# Recognition of a carboxylesterase surface by a minibinder

The surface this binder covers on pimeloyl-ACP methyl ester carboxylesterase, from Streptosporangiaceae, has two main parts. One is a pair of strands joined by a short turn. The other is a neighboring group of helices, where hydrophobic side chains lie among arginines and a lysine. The binder is a largely helical protein of 92 residues. Every structure and binding effect here is a prediction model's plausible guess, and none is measured.

Target sequence: MSDHEFAGLPGPVQRRWVTVSTGDHVSGVAWGSGPPEVVLLHAAGGSARDWDGPLAGLGRPALALDLPGHGRSSRHSSAYAPRKLVLPIAEAIRSFAPKAKAVAGTGLGALAAAALAARHPHLVPALILIGTLPGHPAPSDDAEYLWQGLARLAAGGAPVTVVRGSLSDAAVAELSERVPSARLVASEGHSPAPDGPPPTAAGLTPARLADLLLTGPTTRSSS

Starting binder: FSALQRLILRIFEEYAKRAGYDILLEFLREEPEEALEEVEHSLFGEVFREVVRENPDASFEELLEIFLARFAEAKERRDRSPEFAEGPRARQ

Structure prediction before any mutation:
């Protein structure tokens, strides 16, 4: 048993990987015991390890993936476009986390989660987008495709939750227009600095992540 | 699509049918242009280009057989690499 990669982390933490249909590898870090309940997708330039903070102490099984071109996943694909990430991610979820109840992402991972939902909504029972929406904060060539996919996912009954982070009023307005059923929640703690970096996975606590997972289809807002 | 693009898609479809990759088959049917882009930039695409380059006069059936053998070998070689030898493999 190797202690080096995950030394000092609570609970079971294990590296896992699969060869997908194209011959590429997708790697990830499985937390806890039993089938993962949530899949987490990091921002560009990051890795599955970006989720160590939020996952330490979550107390629920989770899977943080290394996106294609990142971490220990295959480097043969040079594309970071969200659509080009979908097939390997979908097959990895089929293999690692077929019973996952939610897919969450930030930055590129948020856009990849949206693209996954657009193409394979049955793999995304609930969608959590952290500090990122199609075309926000940065422009995206895929933005219209992703917005239409989010609208279709939500119309099909899957919860869409957006953690605002530093998203502008314009981003929030577009969300309200395009996906009116989406739930917008505030960032934890103080508001981010206006000229600070985009939110990262390191900004979430285990308690915040747990709360985001509880606001899915089982939460009733009855009057 | 070009003739070469149609060939890679035919081989990819036959491979997906034989292996039972339902997600891939749906993707090929519904969005063939995007599926082509995914395939071209993967290990599948690398092996395809090598096989076609090395066998310019092969029939489709010959190319498919050569490709499937070469792709299986390439996948096995990648599975043995030090980058991917750590930890348990996900169950299929």
């Amino acid at each position: 048993m190797s202690d080096h990669e995950f030394a000092g982390l609570p609970g079971p933490v294990q590296r896992r990987w699969v060869t997908v249909s194209t011959g590429d590898h997708v790697s990830g870090v499985a937390w806890g015991s039993g089938p993962p309940e949530v899949v987490l997708l990091h921002a560009a330039g990051g890795s599955a390890r970006d989720w160590d903070g939020p996952l330490a102490g979550l107390g629920r099984p989770a899977l943080a993936l290394d996106l294609p071109g990142h971490g220990r996943s295959s480097r043969h694909s040079s594309a970071y476009a969200p659509r080009k990430l979908v097939l390997p991610i979908a097959e990895a979820i089929r293999s690692f986390a077929p019973k996952a109840k939610a897919v969450a992402g930030t930055g590129l991972g948020a856009l990849a989660a949206a693209a996954l939902a657009a193409r394979h909504p049955h793999l995304v029972p609930a969608l959590i987008l952290i500090g990122t929406l199609p075309g926000h904060p940065a422009p995206s060539d895929d933005a219209e495709y992703l917005w239409q996919g989010l609208a279709r996912l939500a119309a099909g009954g899957a919860p869409v939750t957006v953690v605002r982070g530093s998203l502008s009023d314009a981003a929030v307005a577009e969300l309200s227009e395009r996906v009116p059923s989406a739930r917008l929640v505030a960032s934890e703690g103080h508001s981010p600095a206006p000229d600070g970096p985009p939110p990262t996975a390191a900004g979430l606590t285990p308690a915040r992540l747990a709360d985001l997972l509880l606001t899915g289809p089982t939460t009733r807002s009855s009057s | 699509f070009s003739a070469l693009q149609r060939l890679i898609l035919r081989i990819f479809e036959e491979y997906a049918k034989r292996a039972g990759y339902d997600i891939l088959l749906e993707f090929l049917r519904e969005e063939p242009e995007e599926a082509l882009e995914e395939v071209e930039h993967s290990l599948f695409g690398e092996v395809f280009r090598e096989v076609v380059r090395e066998n310019p006069d092969a029939s489709f059936e010959e190319l498919l057989e050569i490709f499937l053998a070469r792709f299986a070998e390439a996948k096995e070689r990648r599975d043995r690499s030090p980058e991917f030898a750590e930890g348990p493999r996900a169950r299929q």

At the start, the binder's second helix lays Leu24 and Phe27 against target Leu87, while binder Glu31 and Glu34 pair with target Arg119 and Arg83. Binder Leu43, Phe44 and Phe71 cover the turn around target Thr22 and Gly23. The fifth helix and the tail follow the strands past target His25, Thr19 and Trp17.

## 1. Glutamate in place of Leu24

Compared with the starting design, the binder carrying glutamate in place of Leu24 shows a predicted loss of affinity. The leucine rests on target Leu87, whereas the mutant cannot be placed reliably. A charge is probably costly against this hydrophobic patch, and leucine stays.

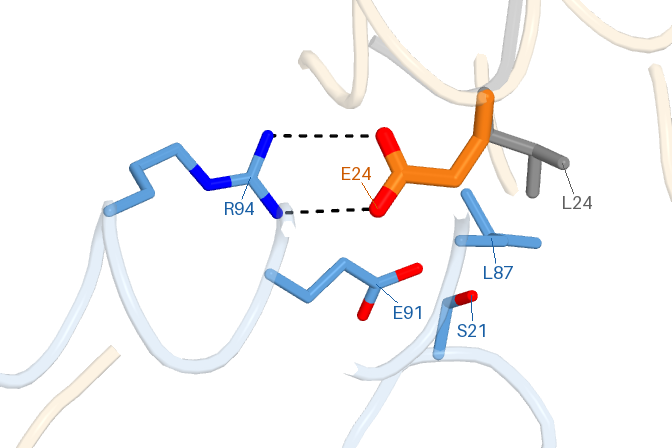
Glutamate (orange) in place of Leu24 (gray), with target Ser21, Leu87, Glu91 and Arg94 (blue). Here and below, any dashes link polar atoms that lie close in one sampled model; some don't hold up in repeat predictions, and the text doesn't count them.

## 2. Histidine in place of Asp79

Histidine in place of Asp79, in the fifth helix, leaves the modelled complex about as stable as before. Aspartate touches target Trp17 and hydrogen-bonds to Thr19 and His25; histidine keeps only the Thr19 bond. The tail also loses backbone bonds to target Trp17, perhaps offset by a new salt bridge from binder Glu34 to target Lys84. Aspartate is retained.

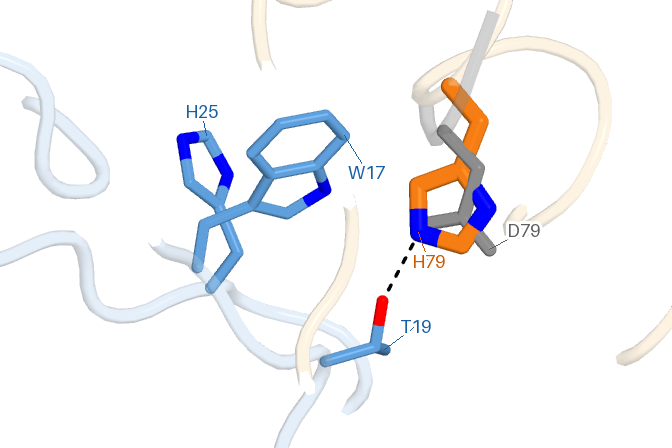
Histidine in place of Asp79, with target Trp17, Thr19 and His25.

## 3. Isoleucine in place of Phe27, tryptophan in place of Phe84

With isoleucine in place of Phe27 and tryptophan in place of Phe84, predicted binding falls sharply. Phe27 lies against target Leu87 and Arg119, while Phe84, in the tail, touches target His25 and bonds through its backbone to Trp17. The mutant has no dependable pose, and neither mutation can be blamed separately. Both are dropped.

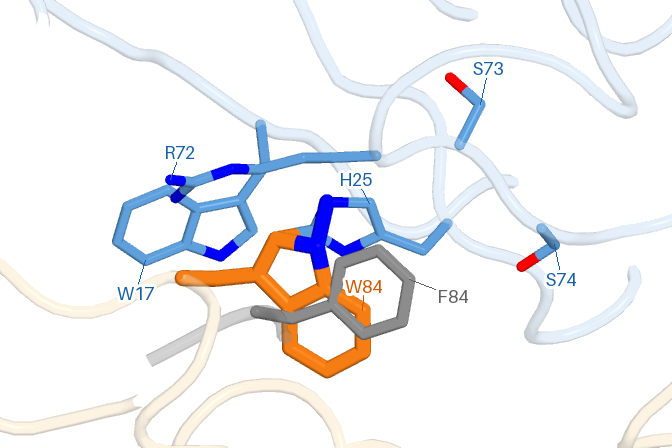
Tryptophan in place of Phe84, with target Trp17, His25 and Arg72.

## 4. Tryptophan in place of Phe27 and Phe71

Relative to the starting design, the binder with tryptophan in place of both Phe27 and Phe71 shows a large loss of predicted affinity. Phe71, in the fifth helix, sits on target Thr22 and Gly23, where a larger ring may not fit. That remains a guess, since two positions change and the mutant's placement is uncertain. Both phenylalanines stay.

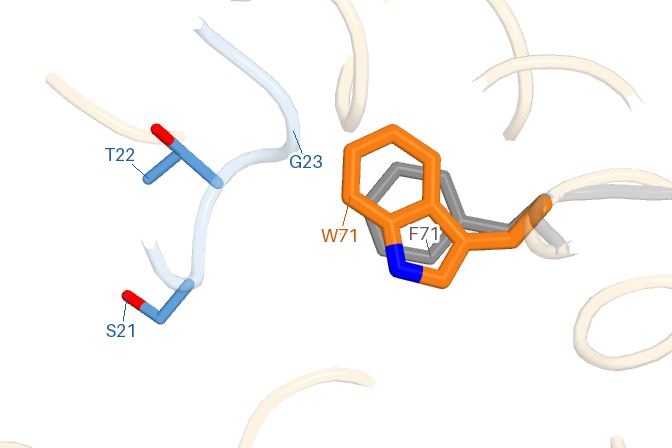
Tryptophan in place of Phe71, overlaid on the earlier design's pose, with target Ser21, Thr22 and Gly23.

## 5. Leucine in place of Glu38

Leucine in place of Glu38 leaves the computed stability of the complex essentially unchanged. The glutamate, in the third helix, only grazes the target helix around Lys84 and Leu87. Leucine settles against target Thr22 and Leu87, but this added packing brings no evident benefit and is not carried forward.

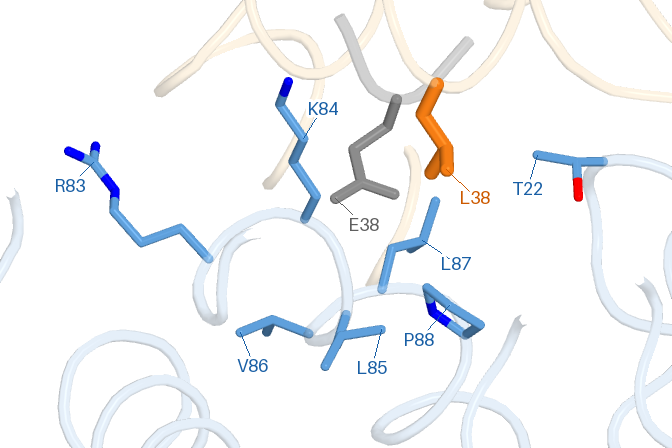
Leucine in place of Glu38, with target Thr22, Lys84, Leu87 and Pro88.

## 6. Tryptophan in place of Phe27, methionine in place of Glu86

With tryptophan in place of Phe27 and methionine in place of Glu86, binding is expected to go down. Trp27 preserves the packing on target Leu87 and Arg119. Met86 finds no lasting partner, forfeiting glutamate's salt bridge to target Arg72 and backbone bond to Trp17. The tail may therefore be responsible, although neither mutation is isolated. Neither is kept.

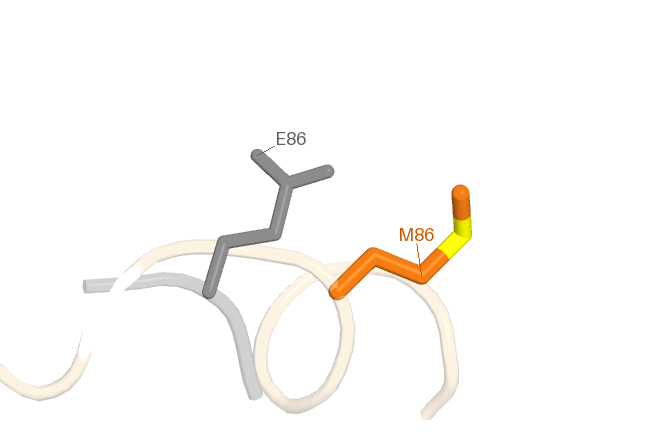
Methionine in place of Glu86, with the old binder overlaid on the new pose and no target residue near enough to draw.

## 7. Asparagine in place of Glu38

Against the starting design, the binder carrying asparagine in place of Glu38 shows a large predicted gain in affinity. Asparagine rests on target Leu87, which glutamate scarcely reaches. Meanwhile binder Tyr15 loses its bond to target Ser21, and binder Ile23 leaves target His120.

Leucine also removes the charge and reaches target Leu87, yet gains nothing, so those features alone cannot explain the result. A short, neutral, polar side chain may better suit the nearby target backbone. This mutant becomes the best design so far.

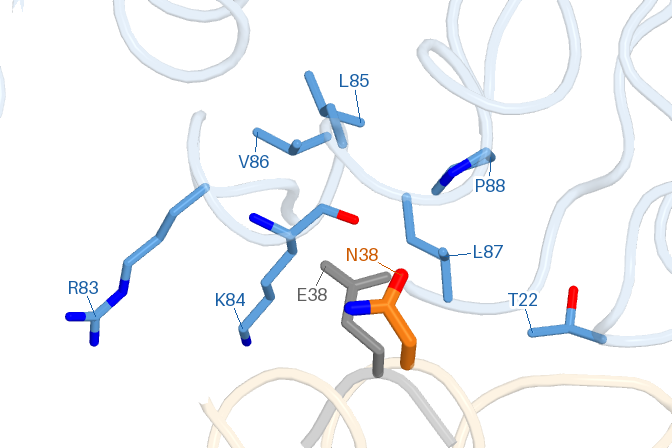
Asparagine in place of Glu38, with target Thr22, Lys84, Leu87 and Pro88.

## 8. Glutamate in place of Pro88

Glutamate in place of Pro88 makes no appreciable difference to the predicted stability of the complex. Either residue in this tail position merely brushes target Arg15, and no salt bridge forms despite the opposite charges. Proline remains.

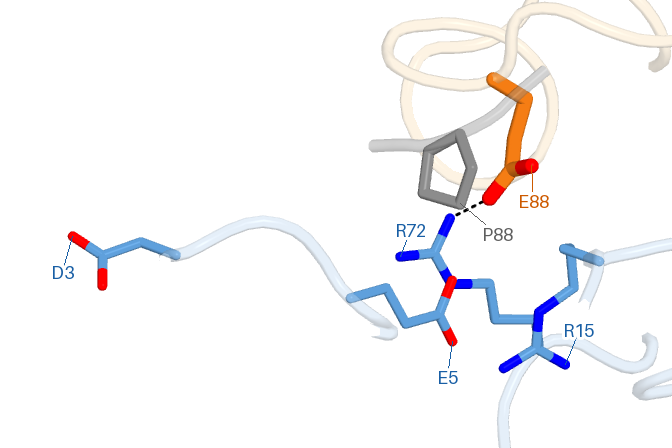
Glutamate in place of Pro88, with target Asp3, Glu5, Arg15 and Arg72.

## 9. Aspartate in place of His41, serine in place of Phe44

With aspartate in place of His41 and serine in place of Phe44, predicted binding goes up. The loop histidine hardly meets the target, whereas aspartate forms a salt bridge with target Lys84 and lies against His76, bonding to it through the backbone. Ser44, in the fourth helix, keeps the packing and main-chain bond to target Thr22, which evidently need no aromatic ring.

Binder Tyr15 regains its bond to target Ser21, and the second helix adds packing on target Val86 and Leu87, though binder Glu37 leaves target Lys84. The new charge pair is a plausible cause, but the mutations come together, and both are carried forward.

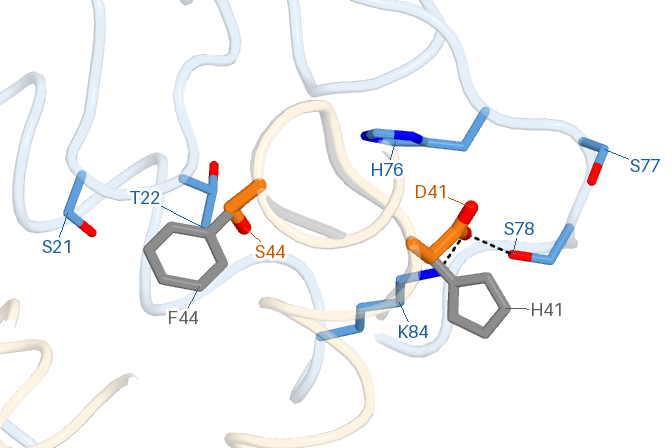
Aspartate in place of His41 and serine in place of Phe44, with target Thr22, His76, Ser77 and Lys84.

## 10. Glycine in place of Glu86

Compared with the best design so far, the binder with glycine in place of Glu86 shows about the same predicted affinity. By now the glutamate only skims target Arg72, as does glycine, so there is probably little to lose. Glutamate stays.

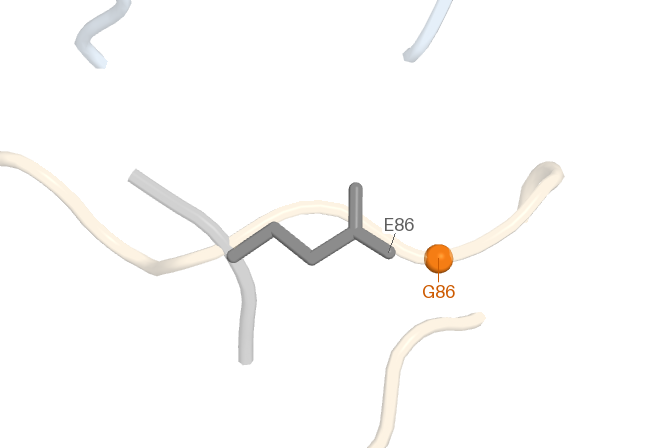
Glycine in place of Glu86, with the old binder overlaid on the new pose and no target residue within drawing range.

## 11. Leucine in place of Ala90

Leucine in place of Ala90 leaves the modelled complex similarly stable. Alanine here makes only glancing contact, while leucine lies on target Arg16 and Phe96 and forms a main-chain bond with Trp17. The cost of ordering a flexible tail may cancel these gains. Alanine is retained.

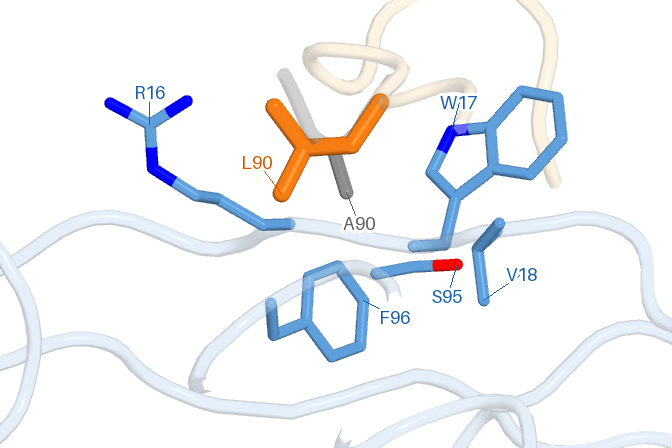
Leucine in place of Ala90, with target Arg16, Trp17 and Phe96.

## 12. Phenylalanine in place of Leu24, proline in place of Phe84

With phenylalanine in place of Leu24 and proline in place of Phe84, predicted binding holds steady. Phe24 covers target Ser21 and Leu87 as leucine does, consistent with a need for hydrophobic character more than an exact shape. Pro84 gives up the contact with target His25, and binder Ile23 slips off target Leu87. Neither mutation is adopted.

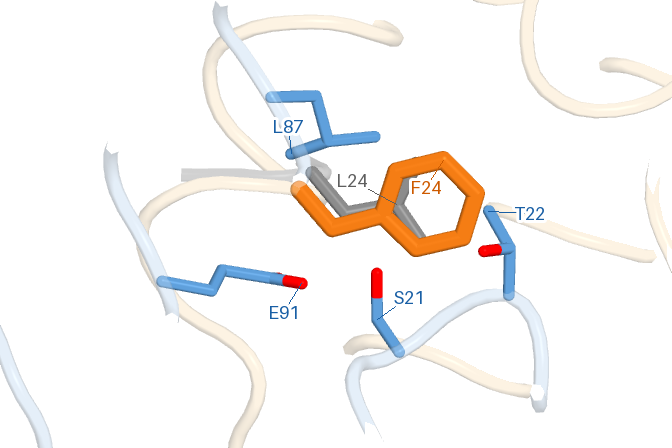
Phenylalanine in place of Leu24, with target Ser21, Thr22, Leu87 and Glu91.

## 13. Glutamine in place of Asp79, tryptophan in place of Ala90

Beside the best design so far, the binder carrying glutamine in place of Asp79 and tryptophan in place of Ala90 shows no real change in computed affinity. Gln79 holds target Trp17 and Thr19 but loses His25. Trp90 spreads over target Arg16, Ala30 and Phe96 and bonds to the Trp17 backbone. Extra tail packing again comes without a net gain, and both mutations are set aside.

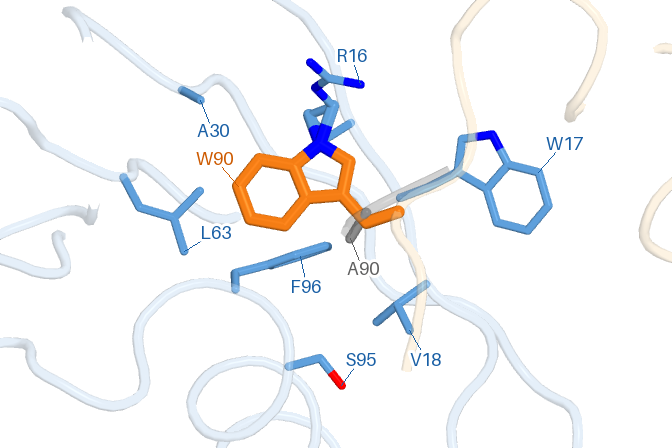
Tryptophan in place of Ala90, with target Arg16, Trp17, Ala30 and Phe96.

## 14. Lysine in place of Ser42

Lysine in place of Ser42 is predicted to destabilize the complex. The loop serine touches target Thr22, and lysine extends to Asp24 and His76 as well. Hydrogen bonds appear elsewhere, but the second helix loses some packing on target Val86 and Leu87, and binder Glu34 loses its salt bridge to target Arg83. A long cation near target Lys84 may unsettle the fit. Serine stays.

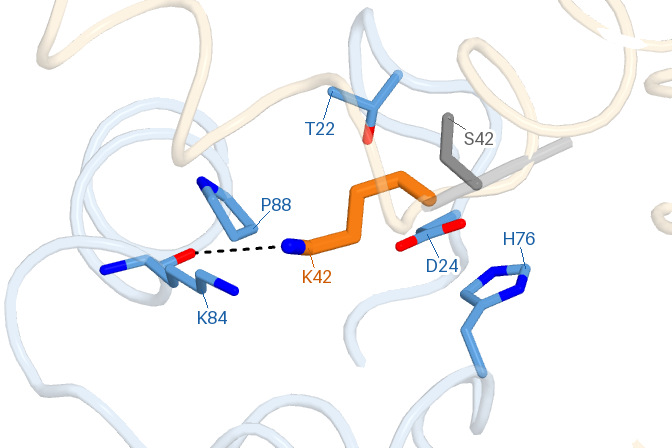
Lysine in place of Ser42, with target Thr22, Asp24, His76 and Lys84.

## 15. Valine in place of Glu34, arginine in place of Glu83

With valine in place of Glu34 and arginine in place of Glu83, predicted binding rises. Val34, in the third helix, surrenders the salt bridge to target Arg83, and binder position 83 has no persistent contact before or after, so the direct contacts do not explain the gain. It may be indirect: binder Asp41, Ser42 and Ser44 add hydrogen bonds to target Ser77, Asp24 and Thr22, respectively. Both mutations are carried forward.

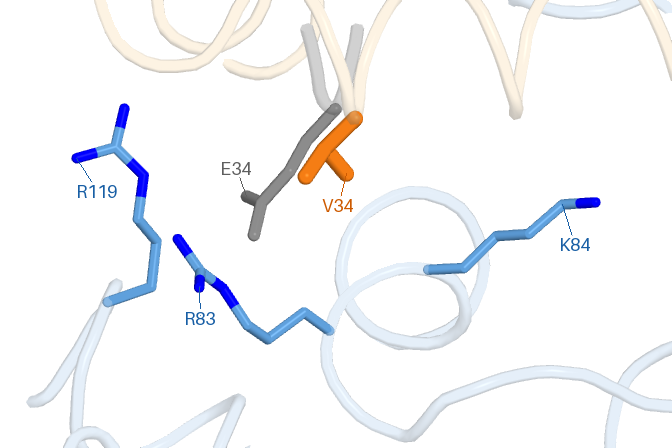
Valine in place of Glu34, with target Arg83, Lys84 and Arg119.

## 16. Valine in place of Tyr21, glutamate in place of Phe27

Valine in place of Tyr21 with glutamate in place of Phe27 leaves the predicted stability of the complex much the same. Val21 preserves the loop's contact with target Ser21. Glu27 trades packing on target Val86, Leu87 and Arg119 for a salt bridge to Arg119 and a hydrogen bond to His120. These may also offset lost contacts from binder Asp41 to target Ser77 and from binder Ala85 to target Trp17. Neither mutation is kept.

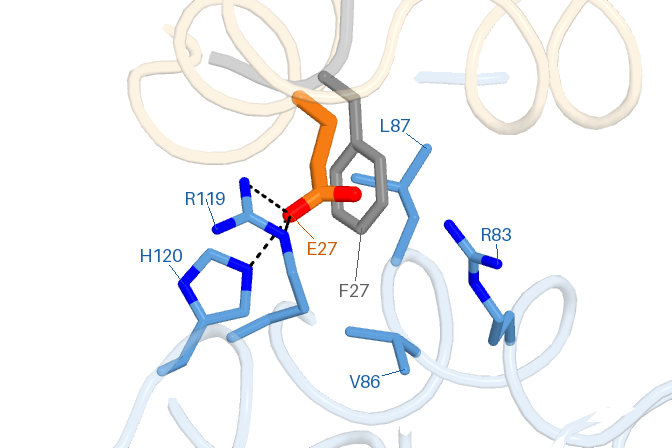
Glutamate in place of Phe27, with target Val86, Leu87, Arg119 and His120.

## What this surface asks of a binder

The best design overall is mutant 15, which combines Val34, Asn38, Asp41, Ser44 and Arg83. It is predicted to bind far better than the start, with a confidently modelled interface.

Final binder: FSALQRLILRIFEEYAKRAGYDILLEFLREEPEVALENVEDSLSGEVFREVVRENPDASFEELLEIFLARFAEAKERRDRSPRFAEGPRARQ

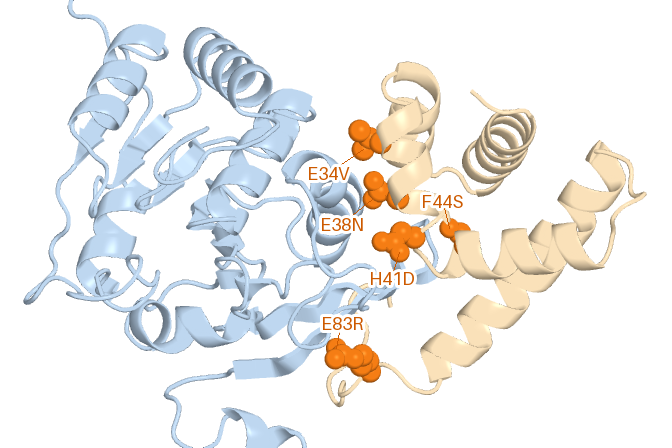
The final complex, with the target pale blue, the binder pale orange and side chains that differ from the start as orange spheres.

Around target Leu87, the predictions favor a hydrophobic residue at binder position 24 and a small neutral amide at 38. Asn38 gives the only gain traceable to a single mutation, and in the final model it also bonds to the backbone of target Lys84. Binder position 27 appears to accept either phenylalanine packing or a glutamate paired with target Arg119.

At the target's turn and nearby loop, they favor short polar side chains: binder Asp41 facing target Lys84 and Ser77, and binder Ser42 and Ser44 bonding to target Asp24 and Thr22. Along the strands, binder Arg78 pairs with target Asp24, every residue tried at binder position 79 bonds to target Thr19, and the tail holds target Trp17 largely through its backbone. Extra bulk at binder position 90 brings no predicted advantage.

The predictions disfavor glutamate at binder position 24 and lysine at 42. Isoleucine or tryptophan at 27, tryptophan at 71 or 84, and methionine at 86 also warrant caution, although their losses are seen only in paired mutations.